Q: The target is a tetratricopeptide repeat protein from Comamonadaceae: MDPRAQKEAQLTEALNAYAEGQFDEAIVKLTPLADAPELPLTLQIKARKFMAFSHCAAGRPRPCRQQFELALEQDPTFQLTEAEKGHPVWGREFINARNAARSKRNTRKTS

The starting minibinder is: SEIEKIVEEAKKIFESLDISEEYKEKILPLLDPKIKNLEELKKAIFAAAQLWWFYAIIEGIENPNEILEKVLEKLKKLLK

A: All structures and effects on binding here are computed predictions, not measurements.

Q: Take A47->S/Q50->V in binder helix 3. A47 rests against target F23, while Q50 touches target A57 and hydrogen-bonds to H87. What happens?

A: The candidate outperforms the start by a wide margin in silico and becomes the incumbent. S47 keeps F23 and adds hydrogen bonds to the target's A57 backbone. V50 gives up the H87 bond but nestles among F23, A57, V89 and W90. That nonpolar patch probably suits valine, though either edit could supply the gain.

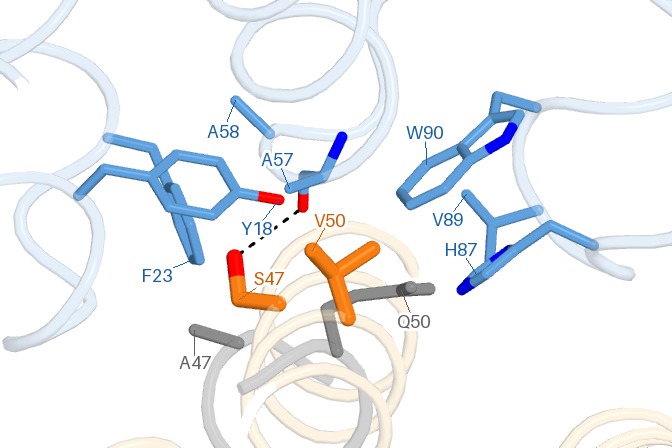
Q50->V and A47->S near target F23, A57, V89 and W90, with old side chains gray, new ones orange and target residues blue. Throughout, dashed lines are the polar contacts of just the one model drawn; the text counts only contacts that most of the models share.

Q: What about K43->N/S47->R/L51->N/I57->A in helix 3? K43 touches target A58, S47 bonds to A57, L51 covers E20 and G21, and binder I57 grazes target A83.

A: It underperforms badly in silico, with no reliable binding position. Arginine may crowd serine's spot, and asparagine may be too polar to replace leucine.

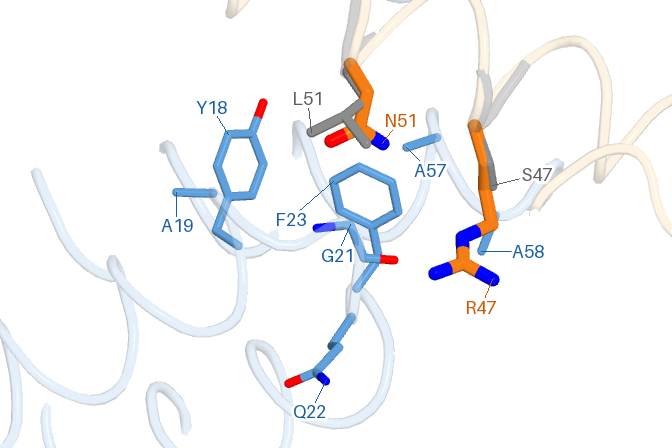
L51->N and S47->R overlaid on the earlier pose, near target A19, G21, F23 and A57.

Q: And K36->E/V71->I, in a binder loop and helix 4? Neither original residue steadily touches the target.

A: This falls far below the incumbent in silico, and the complex becomes uncertain. The contacts don't explain why.

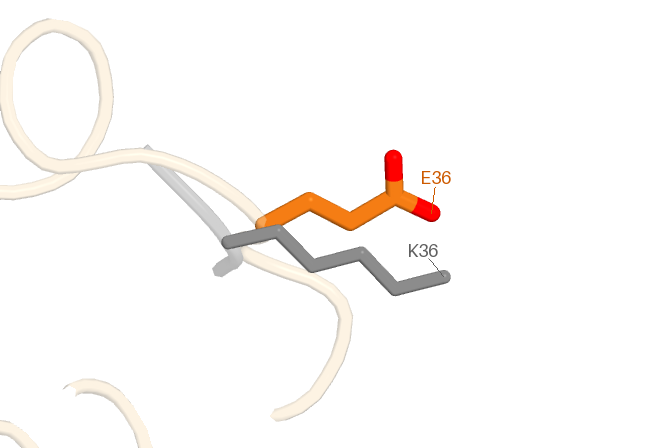
K36->E overlaid on the earlier pose, with no target residue close enough to draw.

Q: How does A49->F/L51->V fare in helix 3? A49 brushes target V89, and L51 lies over E20 and G21.

A: It heavily underperforms in silico and finds no dependable placement. Phenylalanine may be too bulky there, or valine too short to replace leucine.

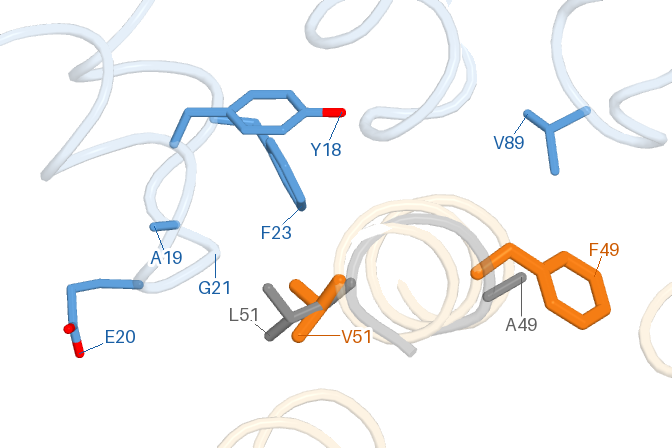
L51->V and A49->F overlaid on the earlier pose, near target E20, G21 and V89.

Q: Consider P33->R/F46->L. Loop residue P33 has no stable target contact, while F46 in helix 3 meets target A57, G59 and V89.

A: This outperforms the incumbent in silico and replaces it. R33 skims target G21 and Q22, and L46 keeps A57 and V89. Binder L51 and Y55 gain packing against target A19, though some contacts elsewhere lapse. The smaller leucine may let the helix settle differently, but R33 could also contribute.

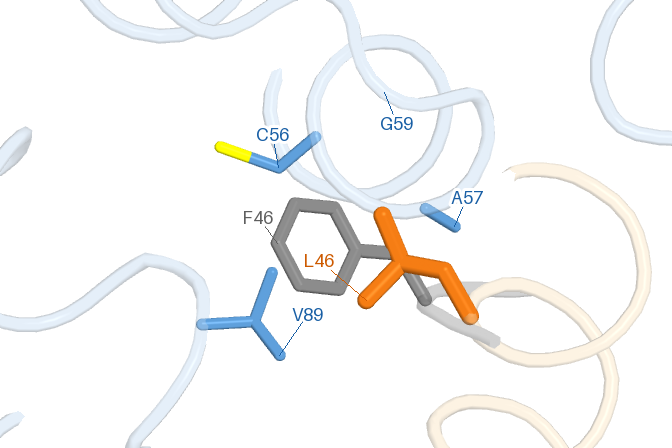
F46->L beside target C56, A57, G59 and V89.

Q: What of V50->I/L51->E/F54->Y/Y55->F along helix 3? V50 contacts target A57, V89 and W90, L51 covers A19 and G21, F54 meets Y18 and A19, and Y55 bonds to A19's backbone.

A: In silico it underperforms severely, leaving the binding mode unresolved. Glutamate puts a negative charge near target E20, and Y55 loses its hydrogen-bonding hydroxyl. Either could hurt, as could the added bulk at 50 and 54.

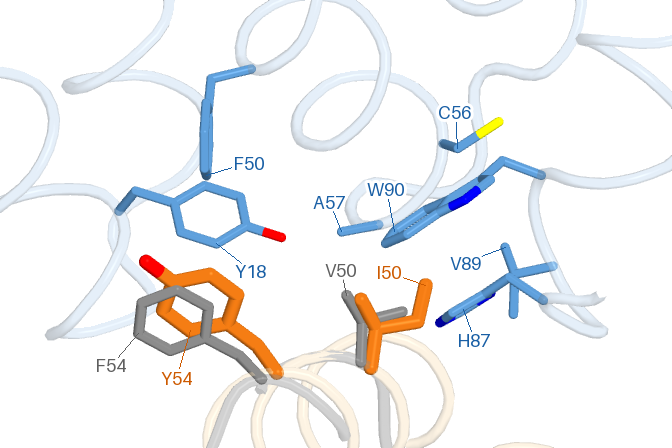
F54->Y and V50->I overlaid on the earlier pose, near target Y18, A57, V89 and W90.

Q: And L51->V/N65->Y? L51 covers target A19 and G21. N65, in helix 4, bonds to the target backbone at A83 and G86 and rests against P88.

A: The candidate trails far behind in silico, without a trustworthy pose. Tyrosine probably cannot reproduce asparagine's short-reach hydrogen bonds, though valine at 51 is again a suspect.

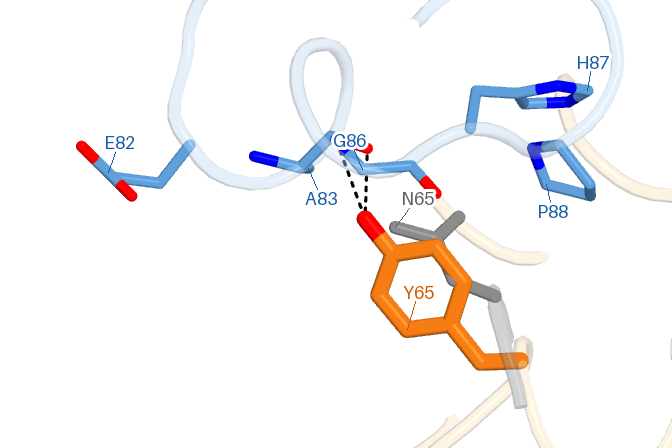
N65->Y near target A83, G86 and P88.

Q: How about V50->E/L68->M? V50 sits against target A57, V89 and W90, and L68 in helix 4 against H87 and P88.

A: It underperforms by a large margin in silico. M68 preserves leucine's contacts, while E50 bonds to H87 but loses V89 and W90. Putting a charge in that nonpolar patch is the likelier cost.

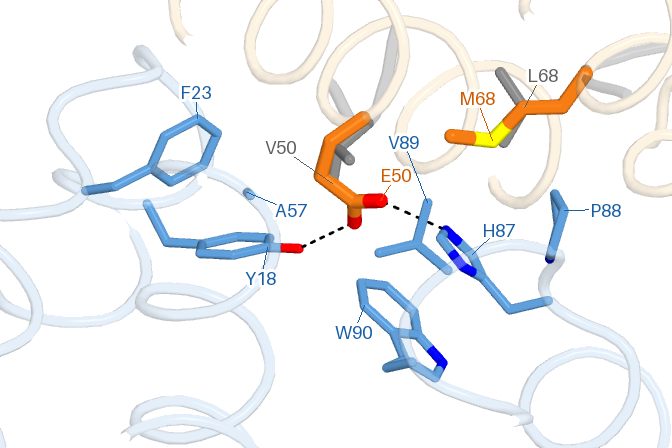
V50->E and L68->M near target A57, H87, P88, V89 and W90.

Q: What does K43->R/L46->F do in helix 3? K43 grazes target A57 and A58, and L46 contacts A57 and V89.

A: It plainly underperforms in silico. R43 leans on A58 and F46 keeps leucine's partners, but binder L30, Y55 and L68 each lose some packing. The larger side chains may shift the binder's seating.

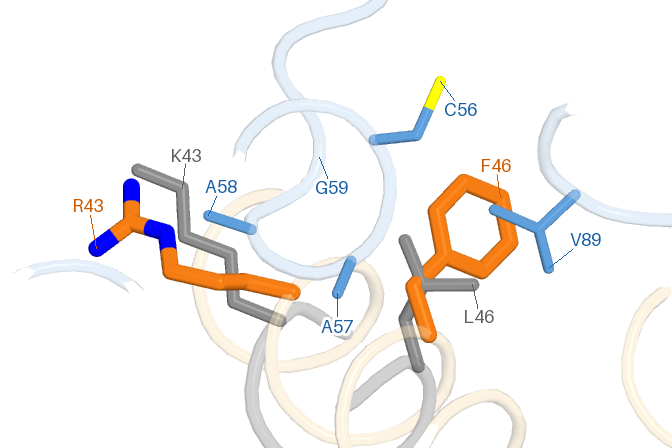
L46->F and K43->R near target A57, A58 and V89.

Q: And N65->L/L68->I in helix 4? N65 bonds to the target's A83 and G86 backbone, and L68 touches H87 and P88.

A: The incumbent far outperforms it in silico, and no convincing complex emerges. Leucine's side chain cannot hydrogen-bond, which probably matters, although isoleucine's different branching may also fit poorly.

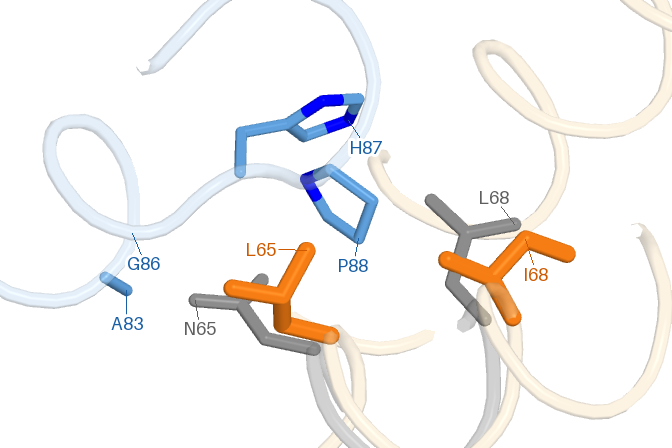
N65->L and L68->I overlaid on the earlier pose, near target A83, G86, H87 and P88.

Q: Take K43->E/L51->M/I57->L/L72->E, across helices 3 and 4. L51 covers target A19 and G21. The others make glancing contact: K43 with A57 and A58, I57 with A83, and L72 with P88 and V89.

A: It underperforms sharply in silico, with its placement in doubt. The new negative charges or the more flexible methionine could be responsible.

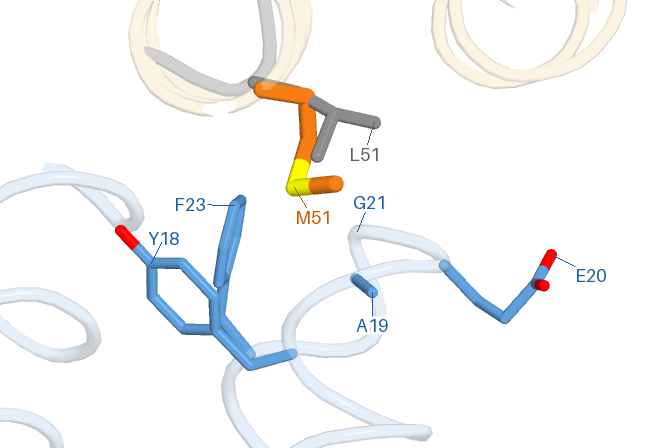
L51->M overlaid on the earlier pose, near target A19, E20 and G21.

Q: What about K43->E/E69->D? K43 skims target A57 and A58, and E69 in helix 4 skims P88.

A: This also greatly underperforms in silico and lacks a credible pose. Such light contacts explain little, though glutamate at 43 might be repelled by target D24.

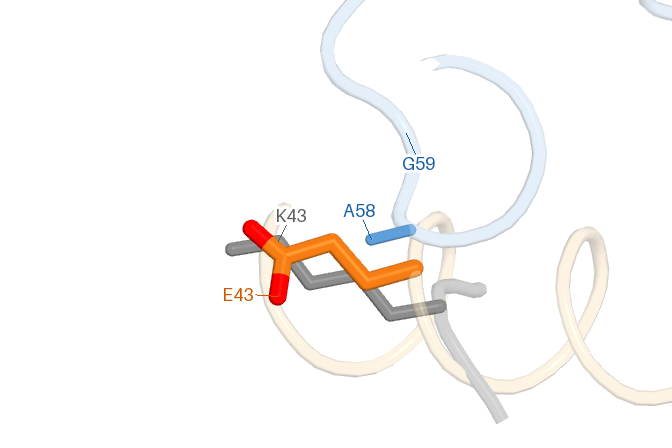
K43->E near target A58 and G59.

Q: And N65->D/L68->V, where N65 bonds to the target's A83 and G86 backbone and L68 meets H87 and P88?

A: In silico it lands far below the incumbent, with no settled binding position. Aspartate resembles asparagine in shape but cannot donate hydrogen bonds to backbone carbonyls. Valine may also fall short of P88.

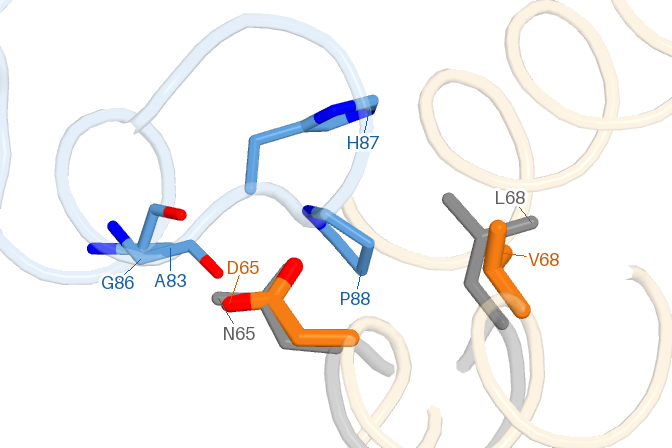
N65->D and L68->V overlaid on the earlier pose, near target A83, G86, H87 and P88.

Q: How does D18->N/L46->Y compare? Loop residue D18 has no lasting target contact, and L46 touches target A57 and V89.

A: It roughly ties in silico, so the incumbent stays. N18 remains off the interface and Y46 keeps leucine's partners. Binder K43 gains a salt bridge to target D24, perhaps offsetting packing lost by L30, Y55 and L68. An aromatic ring at 46 can apparently be tolerated.

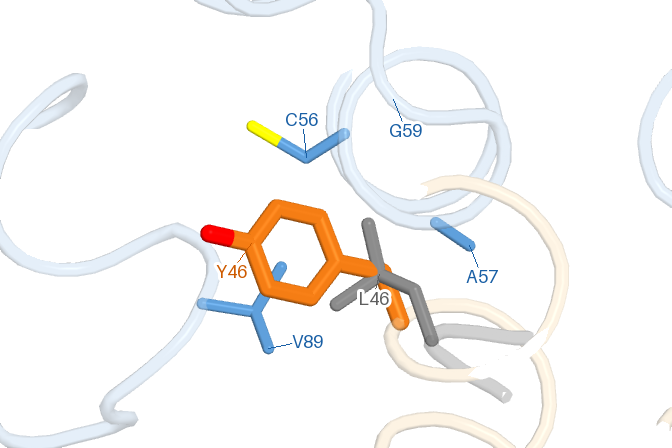
L46->Y beside target C56, A57, G59 and V89.

Q: Consider K43->I/L46->N/Y55->V/E69->I. K43 brushes target A57 and A58, L46 contacts A57 and V89, Y55 bonds to A19, and E69 brushes P88.

A: It underperforms heavily in silico. I43 and I69 gain packing on target A58 and P88 respectively, but N46 only grazes its neighbors and V55 loses A19 altogether. Binder N65 also drops its bond to G86. Those losses probably outweigh the gains.

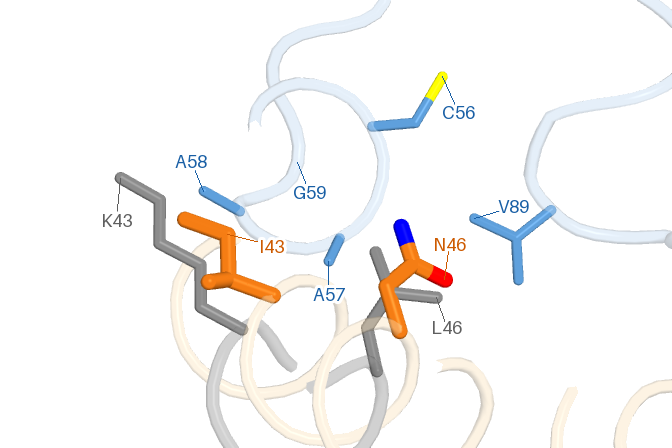
L46->N and K43->I near target A57, A58, G59 and V89.

Q: What of D18->N/L38->R/I57->K/E69->K? Binder D18 and L38, the latter in helix 3, have no regular target partner. I57 skims target A83, and E69 skims P88.

A: The candidate outperforms the incumbent in silico and takes its place. The edited positions remain as peripheral as before. Binder V50 regains target F23, while L46, Y55 and L68 shed some packing. Every edit shifts the charge toward positive, which may help near acidic target residues such as E84, but the contacts offer no clear explanation.

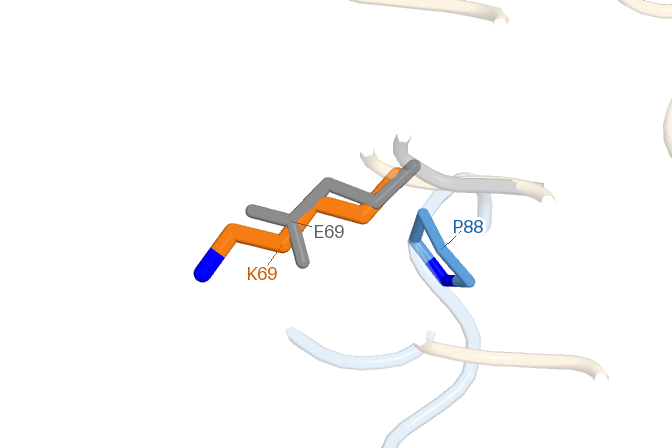
E69->K beside target P88.

Q: And L46->Y/V50->H? L46 now touches target V89, and V50 sits among F23, A57, V89 and W90.

A: It underperforms by a wide margin in silico. Y46 moves to target G59, and H50 bonds to H87 but loses V89. Binder S47 loses a bond to A57, and W53 loses A83 and E84. Since tyrosine was tolerated earlier, the bulkier, more polar histidine is the likelier cause.

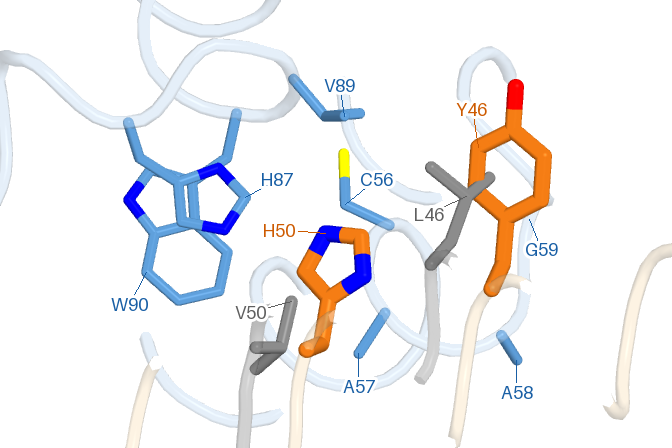
V50->H and L46->Y near target A57, G59, H87, V89 and W90.

Q: Which design is best overall?

A: The one carrying D18->N/P33->R/L38->R/F46->L/A47->S/Q50->V/I57->K/E69->K. It far outperforms the start in silico, with a confidently predicted interface.

Its sequence is: SEIEKIVEEAKKIFESLNISEEYKEKILPLLDRKIKNREELKKAILSAAVLWWFYAKIEGIENPNEILKKVLEKLKKLLK

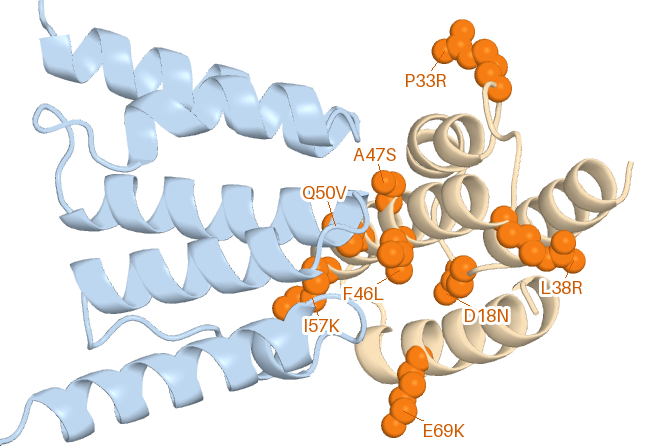
The final complex, with the target pale blue, the binder pale orange and side chains that differ from the start as orange spheres.

Q: What does this target want from a binder?

A: The predictions favor a largely nonpolar helix 3 face secured by hydrogen bonds to the target's backbone. Binder position 50 suits a compact hydrophobic residue, valine, among target F23, A57, V89 and W90. Position 47 suits a small serine bonding to A57, and 46 a leucine against V89, with tyrosine tolerated.

Binder L51, F54 and Y55 cover the target's Y18 to G21 stretch, with Y55 bonding to A19 and binder K26 forming a salt bridge to E20. Binder W53 spans target A83, E84, H87 and W90. From helix 4, N65 offers a short, neutral amide to the A83 and G86 backbone, and L68 rests on P88. Extra positive charge at the periphery may help.

The predictions disfavor polar or charged residues at binder position 50, even when they bond to target H87, along with glutamate at 43 and replacements for L51, Y55 or N65. Every candidate combines several edits, so these preferences remain inferences.